# Shaping a minibinder against a bacterial heme-binding protein

The surface that the binder covered on this bacterial heme-binding protein was built mostly from loops and the ends of helices. It combined aromatic and aliphatic side chains with exposed backbone and several acidic groups.

Target sequence: MNKSLPRASISLAMAKKMAQAAEDKAIKINVPVVISVVDCGANTLLIQRMDNAFVTSVDISLNKAWSACCLKQPTHEITDVVQPGQSLYGLQLTNQQRIVIFGGGFPIIENGQVIGAVGVSGGTVEQDMEIARSALDCFNAE

Starting minibinder, 64 residues: SEREEELARLAQFIVNHVGAAFRDPEARREAAIEMVEEFARAEGFGSDETARVLERVLALLEND

Folding the sequences together gives this model.
């Protein structure tokens, strides 16, 4: 048996490329955002705040990335299951209420494994998701 | 004005987020009220400006 588990984690170099792709999209649609990327352990690799992005989006973008990494799924997929009467009602109250239950966080997946995550905050949830998908497209194109 | 545009942008940001997070209108309203004070303070708005953001948020939520 192996005594340890290897864990792939996204590099800072790739995280910078992803953040730039997200920022390029945000500029194109004129939506100032904060972009956060975390590693496979949900540790912060970078936070990139565009000029005029909301200050509160710093924490929100980081928690979107953190949530997507920890839950291993996009944050928009959580919304319906955490409503009153749904199977995971109360999940949003765990982890010191850090879990984000609306869209804009996506895991970064390589070979079926979550190697990190990206989070975007500053626009509507739809705009945040569009910007975050540009970061994922950058990753997948490499 | 530029300042009024900032207030409107923050109000819309808050409304969009509670709409994405909560299906229940009362939960949306309660969350939005809490967010206004915290987010306006973080943006450096004074008490008059915070009250105007709250007015905008409540009006937007009533109009669905």
């Amino acid at each position: 048996m192996n005594k340890s588990l290897p864990r792939a984690s996204i590099s800072l170099a790739m995280a910078k490329k992803m953040a730039q792709a997200a920022e390029d999209k945000a500029i194109k649609i004129n939506v100032p955002v904060v972009i956060s990327v975390v590693d496979c352990g949900a540790n912060t690799l970078l936070i990139q705040r565009m000029d005029n992005a909301f200050v509160t989006s710093v924490d929100i973008s980081l928690n979107k990335a953190w949530s997507a990494c920890c839950l291993k799924q996009p944050t928009h997929e959580i919304t319906d299951v955490v409503q009153p009467g749904q199977s995971l009602y109360g999940l949003q109250l765990t982890n010191q209420q850090r879990i984000v239950i609306f869209g804009g966080g996506f895991p970064i997946i390589e070979n079926g494994q979550v190697i990190g995550a990206v989070g975007v905050s500053g626009g509507t949830v739809e705009q945040d998701m569009e910007i975050a998908r540009s970061a994922l497209d950058c990753f997948n194109a490499e | 004005s530029e300042r009024e545009e900032e207030l409107a942008r923050l109000a819309q940001f808050i409304v969009n987020h509670v709409g994405a997070a909560f299906r229940d209108p009362e939960a949306r309203r309660e969350a939005a009220i809490e967010m206004v004070e915290e987010f306006a303070r973080a943006e450096g708005f004074g008490s008059d400006e915070t009250a105007r953001v709250l007015e905008r948020v409540l009006a937007l939520l009533e109009n669905d």

All structures and outcomes described here were computed predictions, not experimental measurements.

In the starting design, the binder's first helix laid R9, L10 and F13 against target F54, then continued through H17, A20 and A21 toward target I101, F102 and V125. In the following loop, R23 formed a salt bridge with target D80. The second helix brought F39, A42 and E43 to the target stretch from F54 to I60. Each variant was made from the current lead, the best design up to that point, and every substitution was in the binder.

## The binder's two helices

The substitution N16→S was predicted to render the binder more potent at binding than the starting design. Asparagine at this first-helix position had only grazed target T124, whereas serine rested against it and hydrogen-bonded to the backbone of V125. The shorter side chain probably placed its hydroxyl at a convenient distance from the start of that target helix. Binder H17 also gained contact with target V125, while A21 lost target F102. This variant became the current lead.

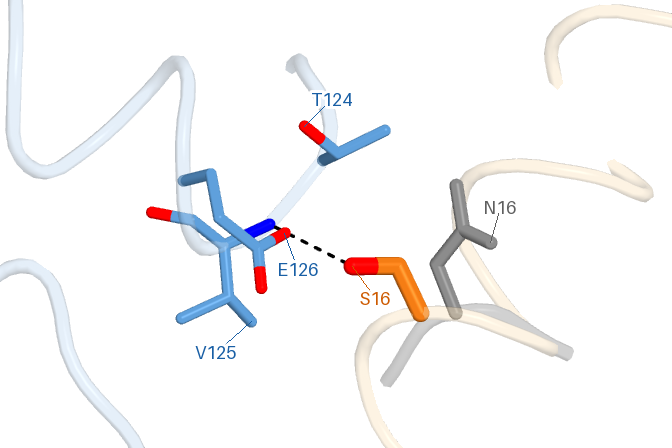
N16→S beside target T124, V125 and E126, with the old side chain in gray, the new one in orange and target residues in blue. Each close-up shows one of several predicted models, with close polar atoms joined by dashes; a bond that most other predictions lack is treated as absent in the text.

In the modelling, E43→D, on the second helix, appeared to compromise binding. Glutamate had leaned on target F54 and hydrogen-bonded to the V55 backbone, and aspartate kept both interactions while also pressing against V55. Binder F39 lost target I60, but R9, F13 and H17 gained contacts, so the interface offered no clear explanation. E43 stayed.

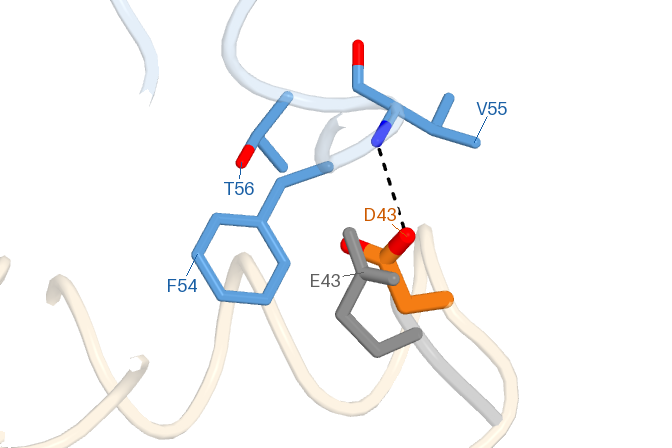
E43→D with target F54, V55 and T56.

Carrying A42→T, the binder was impaired in predicted binding relative to the current lead. Alanine had brushed target V55 and T56, and threonine made a hydrogen bond to T56, with added packing from binder F13, H17 and F39. These gains did not explain the result, though a β-branched residue generally suits a helix less well than alanine does. The variant was set aside.

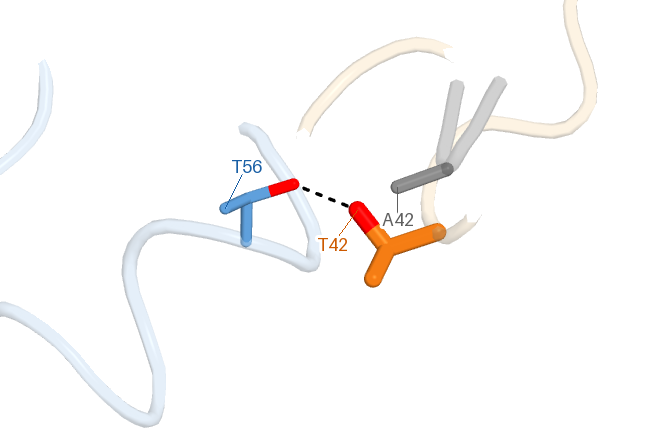
A42→T next to target T56.

For E43→R, the computed consequence was that binding worsened greatly. The glutamate's contacts with target F54 and V55 gave way to a complex that could not be placed reliably. Target V55 sat at the start of a helix, where backbone NH groups tend to welcome a carboxylate, so a long, positive side chain was plausibly a poor match. The current lead stood.

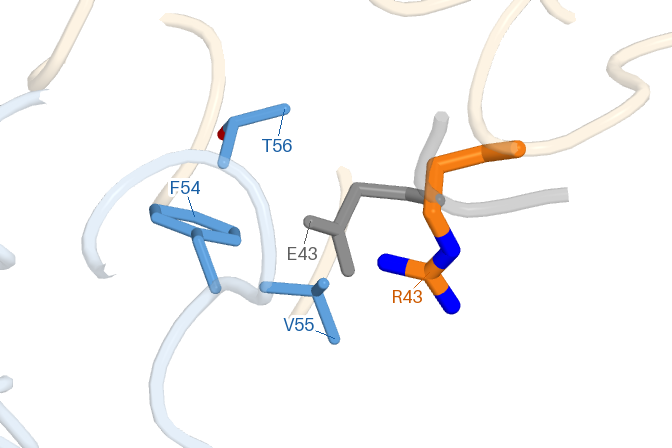
E43→R with target F54, V55 and T56.

With A20→F and E43→G together, the design was expected to be a far weaker binder than the current lead. On the first helix, phenylalanine kept alanine's contact with target V125 and reached H76, T79 and F102 as well. Glycine, however, gave up the hold on target F54 and V55 and may have loosened the second helix. That loss could have outweighed the new packing, but neither substitution was tested alone, and neither was kept.

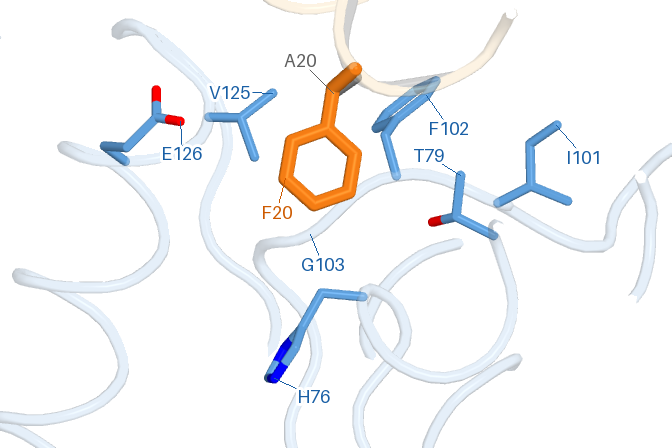
A20→F among target H76, T79, I101, F102 and V125.

E43→K was predicted to leave the binder much less potent than the current lead. As with arginine, no trustworthy arrangement emerged from which to read new contacts. The agreement between these basic residues suggested that positive charge was unwelcome where glutamate had met the target V55 backbone. E43 was retained.

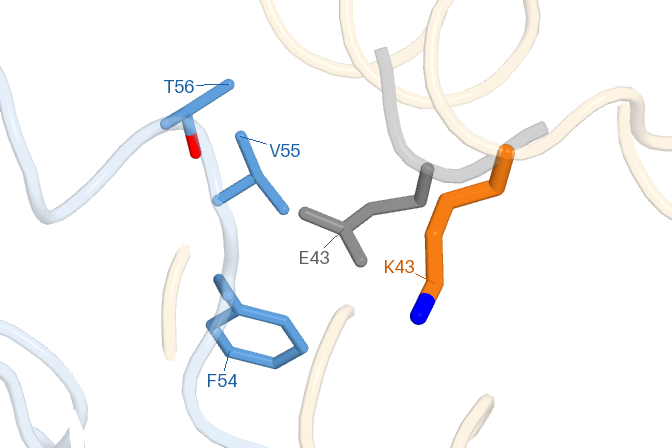
E43→K with target F54, V55 and T56.

According to the calculations, A21→D, at the end of the first helix, appeared to compromise binding severely. Alanine had touched target I101 and made a backbone hydrogen bond to Q83, and aspartate kept only the I101 contact. Binder R23 also lost its backbone bond to target Q83, and A20 left target V125. A carboxylate beside a hydrophobic patch is costly to desolvate and may have shifted this whole segment. It was discarded.

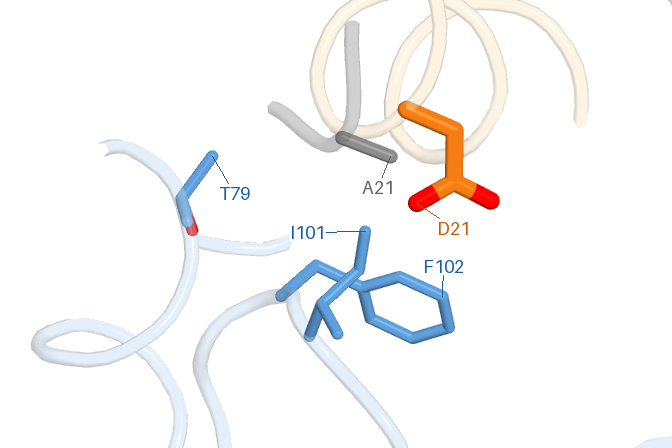
A21→D near target T79, I101 and F102.

Bearing F13→I, the binder was modelled as impaired in binding against the current lead. From the middle of the first helix, phenylalanine had spanned target F54, I60 and G122, while isoleucine met F54 and G123. The shorter, β-branched side chain probably filled this space less well, despite new contacts from binder A21 and F39. The current lead was unchanged.

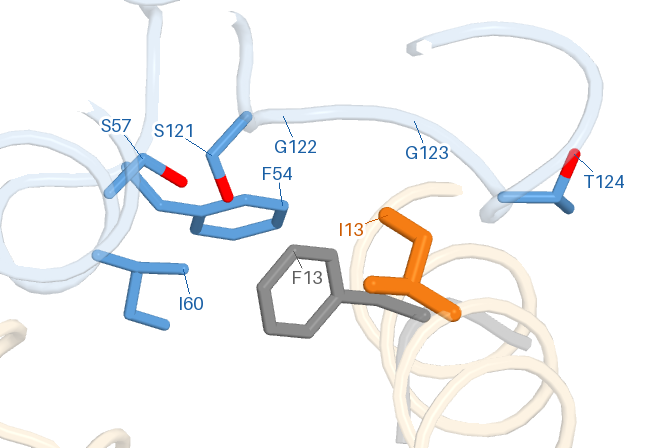
F13→I among target F54, I60, G122, G123 and their neighbours.

## The connecting loop and the face toward target F54

When L10→F, F22→L, R23→Y and A42→T arrived together, predicted binding improved. F10 lay against target F54, as leucine had, and loop position 22 still only skimmed target Q83. Y23 exchanged arginine's salt bridge with target D80 for a hydrogen bond, kept the Q83 interactions and added packing against T79. T42 settled onto target V55 and T56, and binder E43 gained hydrogen bonds to the T56 backbone and side chain. Binder A21 regained target F102, while F13 lost I60.

No single substitution could take the credit. A42→T had been unfavorable alone, so either its effect depended on context or the others outweighed it. All four were carried forward in the new current lead.

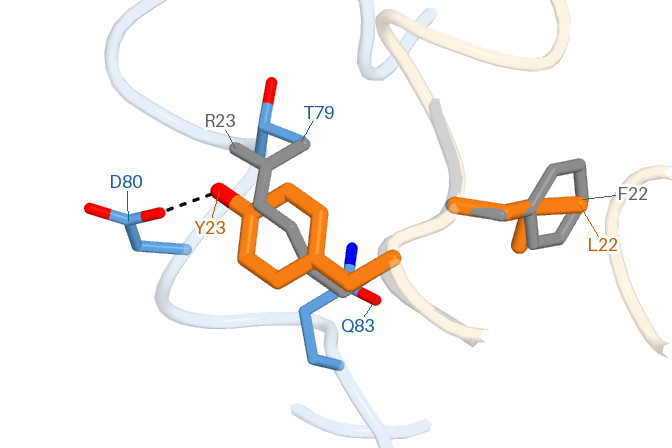
R23→Y and F22→L beside target T79, D80 and Q83.

Carrying F13→M, the design was probably a stronger binder than the current lead, by the prediction. Methionine kept the ring's contacts with target F54 and G122 and added G123. Isoleucine had also reached G123 but had lost G122, so a flexible, unbranched chain may have followed this glycine stretch better. Elsewhere, binder E6 met target F54, and H17 hydrogen-bonded to target K64 and D128. M13 joined the current lead.

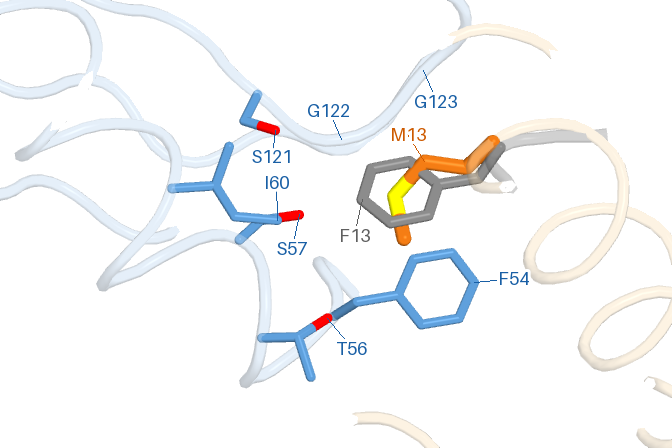
F13→M among target F54, I60, G122, G123 and their neighbours.

The combination R9→G, L22→W, Y23→W and E43→D was predicted to render the binder less potent than the current lead. Glycine removed R9's contact with target F54. W22 reached target P84, Q92 and I101, and W23 kept the hydrogen bonds to D80 and Q83 while trading T79 for Q86. D43 preserved glutamate's hydrogen bonds but no longer packed against target T56. Glycine within the first helix was a plausible liability, especially as binder E6 also left target F54, but the effects could not be separated. None was adopted.

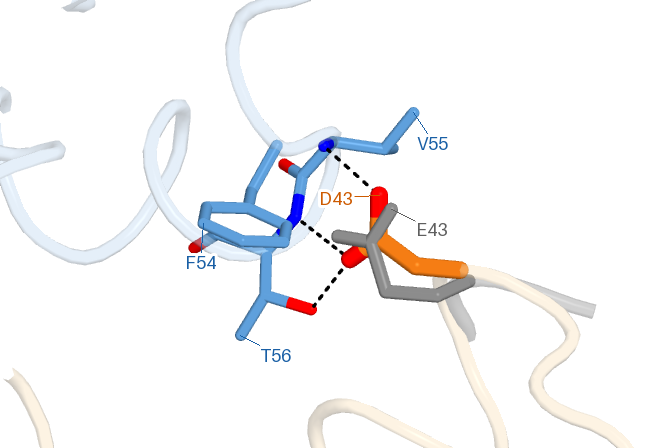
E43→D, one of this variant's substitutions, with target F54, V55 and T56.

## The middle of the interface and its flanks

In the calculations, H17→E with F39→Y appeared to boost binding. Histidine had hydrogen-bonded to target K64 and D128 and touched F102 and V125. Glutamate kept only the F102 contact and brought its negative charge close to D128. Y39 covered target T56 and I60 just as phenylalanine had, and binder E43 lost its packing and side-chain bond with T56. These contacts did not account for the gain, and either substitution could have been responsible. Both entered the current lead.

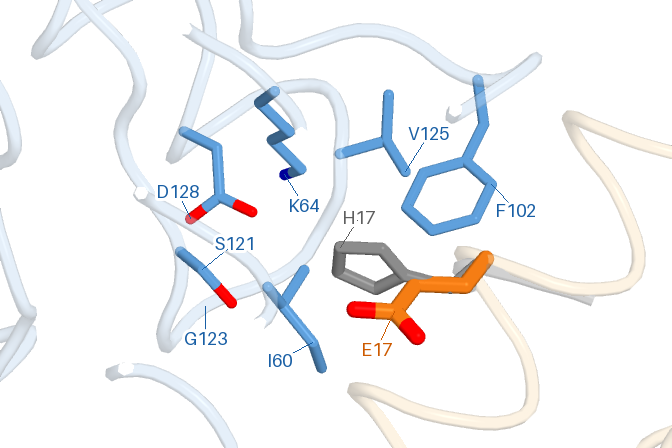
H17→E amid target I60, K64, F102, V125 and D128.

Carrying E43→D in this background, the binder was essentially unchanged in predicted binding. Aspartate reproduced glutamate's packing against target F54 and V55 and its hydrogen bonds to the V55 and T56 backbone. The same substitution had been unfavorable earlier, so tolerance of the shorter acid seemed to depend on the surrounding design. The current lead kept E43.

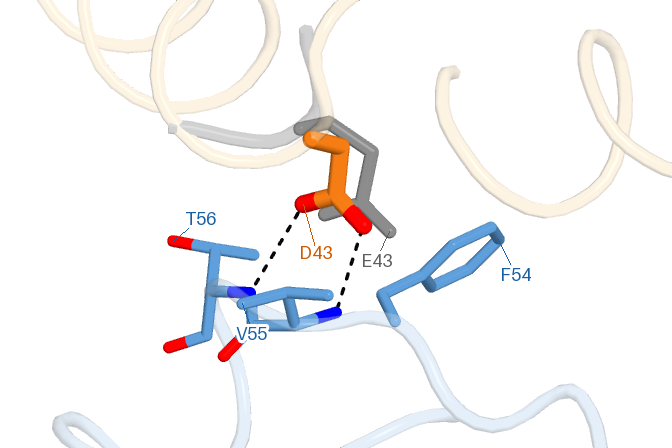
E43→D beside target F54, V55 and T56.

For E6→F, early in the first helix, computed binding held about level. Both glutamate and phenylalanine lay against target F54, and nothing changed elsewhere. With binder R9, F10, M13 and E43 already gathered around that ring, another aromatic group perhaps had little left to bury. E6 remained.

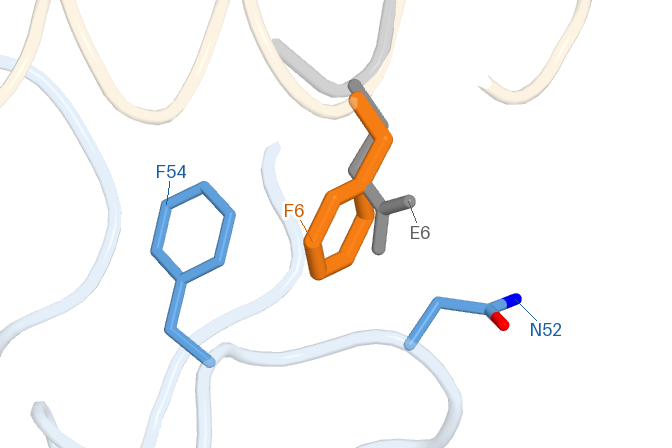
E6→F near target N52 and F54.

With E17→M, A21→N, L22→M and E43→A, the design was expected to be a much weaker binder than the current lead. M17 removed the like-charge pairing and touched target I60 as well as F102, while M22 stayed marginal. N21, however, lost alanine's packing against target I101 and F102 and its backbone bond to Q83. A43 lacked the carboxylate that had engaged the target V55 and T56 backbone. Weakening both flanks at once was the likely cause, though the shares were unknown, and the variant was dropped.

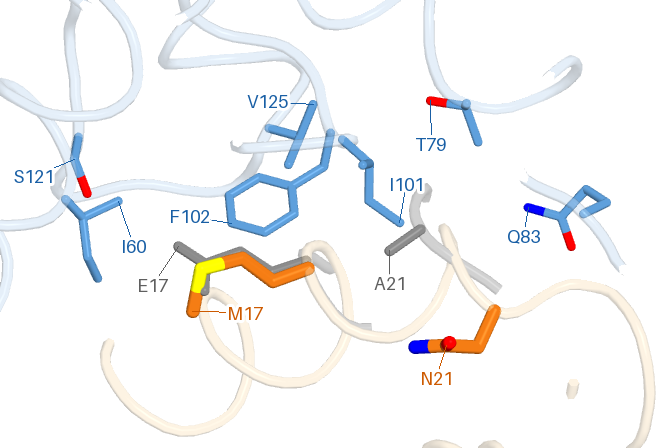
E17→M and A21→N with target I60, Q83, I101, F102 and nearby residues.

Together, F10→L, E17→D, A21→D and E43→R were predicted to make the binder far less potent than the current lead. The replaced residues had engaged target F54, V55, T56, Q83, I101 and F102, but the variant's placement was too uncertain to assign new contacts. A21→D and E43→R had each been very damaging alone and plausibly were again, so little could be learned about the other two. None was kept.

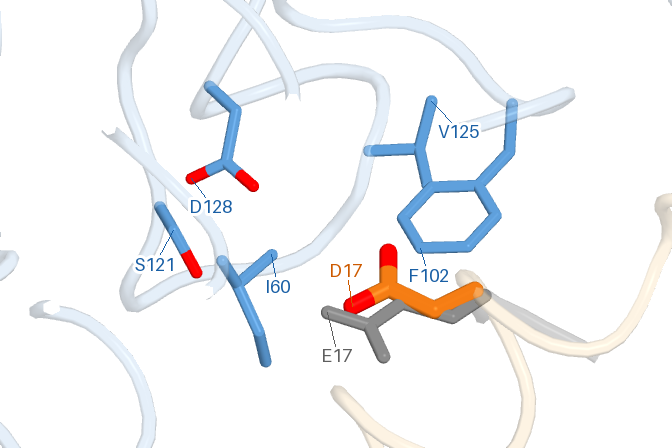
E17→D, with the variant laid onto the earlier design's pose, near target I60, F102, S121, V125 and D128.

## The edge around target Q83

As modelled, L22→G with R41→K appeared to compromise binding. Loop position 22 made only glancing contact before and after, and position 41, on the second helix, had no lasting contact in either form. Their neighbours changed instead: binder A21 lost target F102, and Y23 lost target T79 and its hydrogen bond to D80. Glycine may have made the loop too flexible to hold those residues in place, although a contribution from lysine was not excluded. The current lead stood.

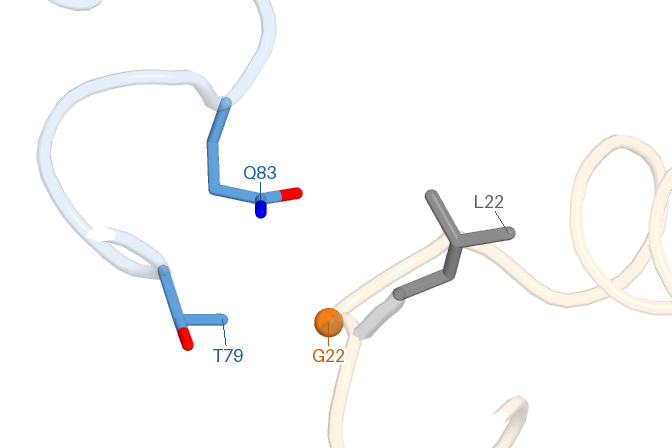
L22→G beside target T79 and Q83.

Carrying A21→M and E43→D, the binder was about unchanged in predicted binding relative to the current lead. Methionine kept alanine's packing against target I101 and F102 and the backbone bond to Q83, while aspartate again matched glutamate's contacts. Binder Y23 lost its packing against target D80 and its backbone bond to Q83. Set beside the aspartate and asparagine variants, this suggested that polarity mattered more than size at position 21. Neither substitution was carried forward.

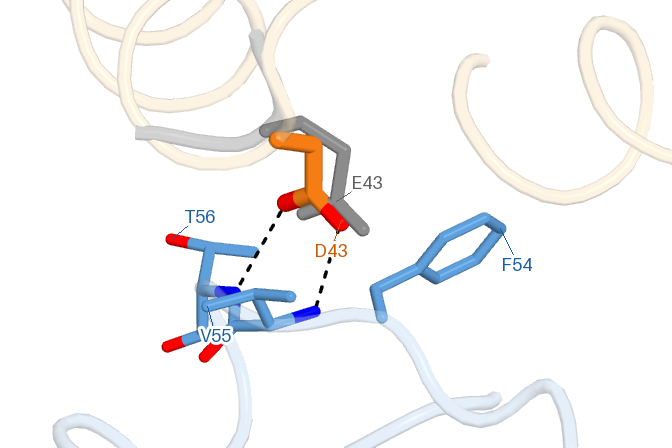
E43→D, one of the paired substitutions, with target F54, V55 and T56.

## The interface as a whole

The best design overall was the one produced by H17→E and F39→Y. It carried L10→F, F13→M, N16→S, H17→E, F22→L, R23→Y, F39→Y and A42→T, and it was predicted to bind far better than the starting design, with a confidently modelled interface.

Final sequence: SEREEELARFAQMIVSEVGAALYDPEARREAAIEMVEEYARTEGFGSDETARVLERVLALLEND

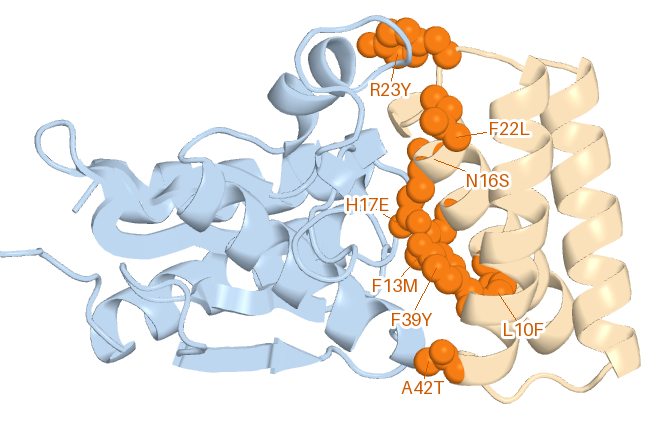
The whole final complex, with the target in pale blue, the binder in pale orange and side chains that differ from the start as orange spheres.

The predictions favored a binder that surrounded target F54 and paired with the exposed backbone at the starts of target helices. That meant an acid at binder position 43, most dependably glutamate, facing target V55 and T56, and a small serine at 16 facing target V125. At position 13, flexible, hydrophobic methionine did better than phenylalanine, and isoleucine did worse. Position 21 suited a nonpolar residue, alanine or methionine, against target I101 and F102. Binder F10, E17, Y23, Y39 and T42 completed the interface, with Y23 holding the edge at target T79, D80 and Q83, but these were favored only as parts of combinations.

The changes to avoid were, most clearly, a positive charge at binder position 43 and aspartate at 21. Combined variants also cautioned against removing the acid at 43, placing asparagine at 21, or putting glycine at 9 or 22. Extra contacts from bulky aromatic residues did not by themselves ensure better predicted binding.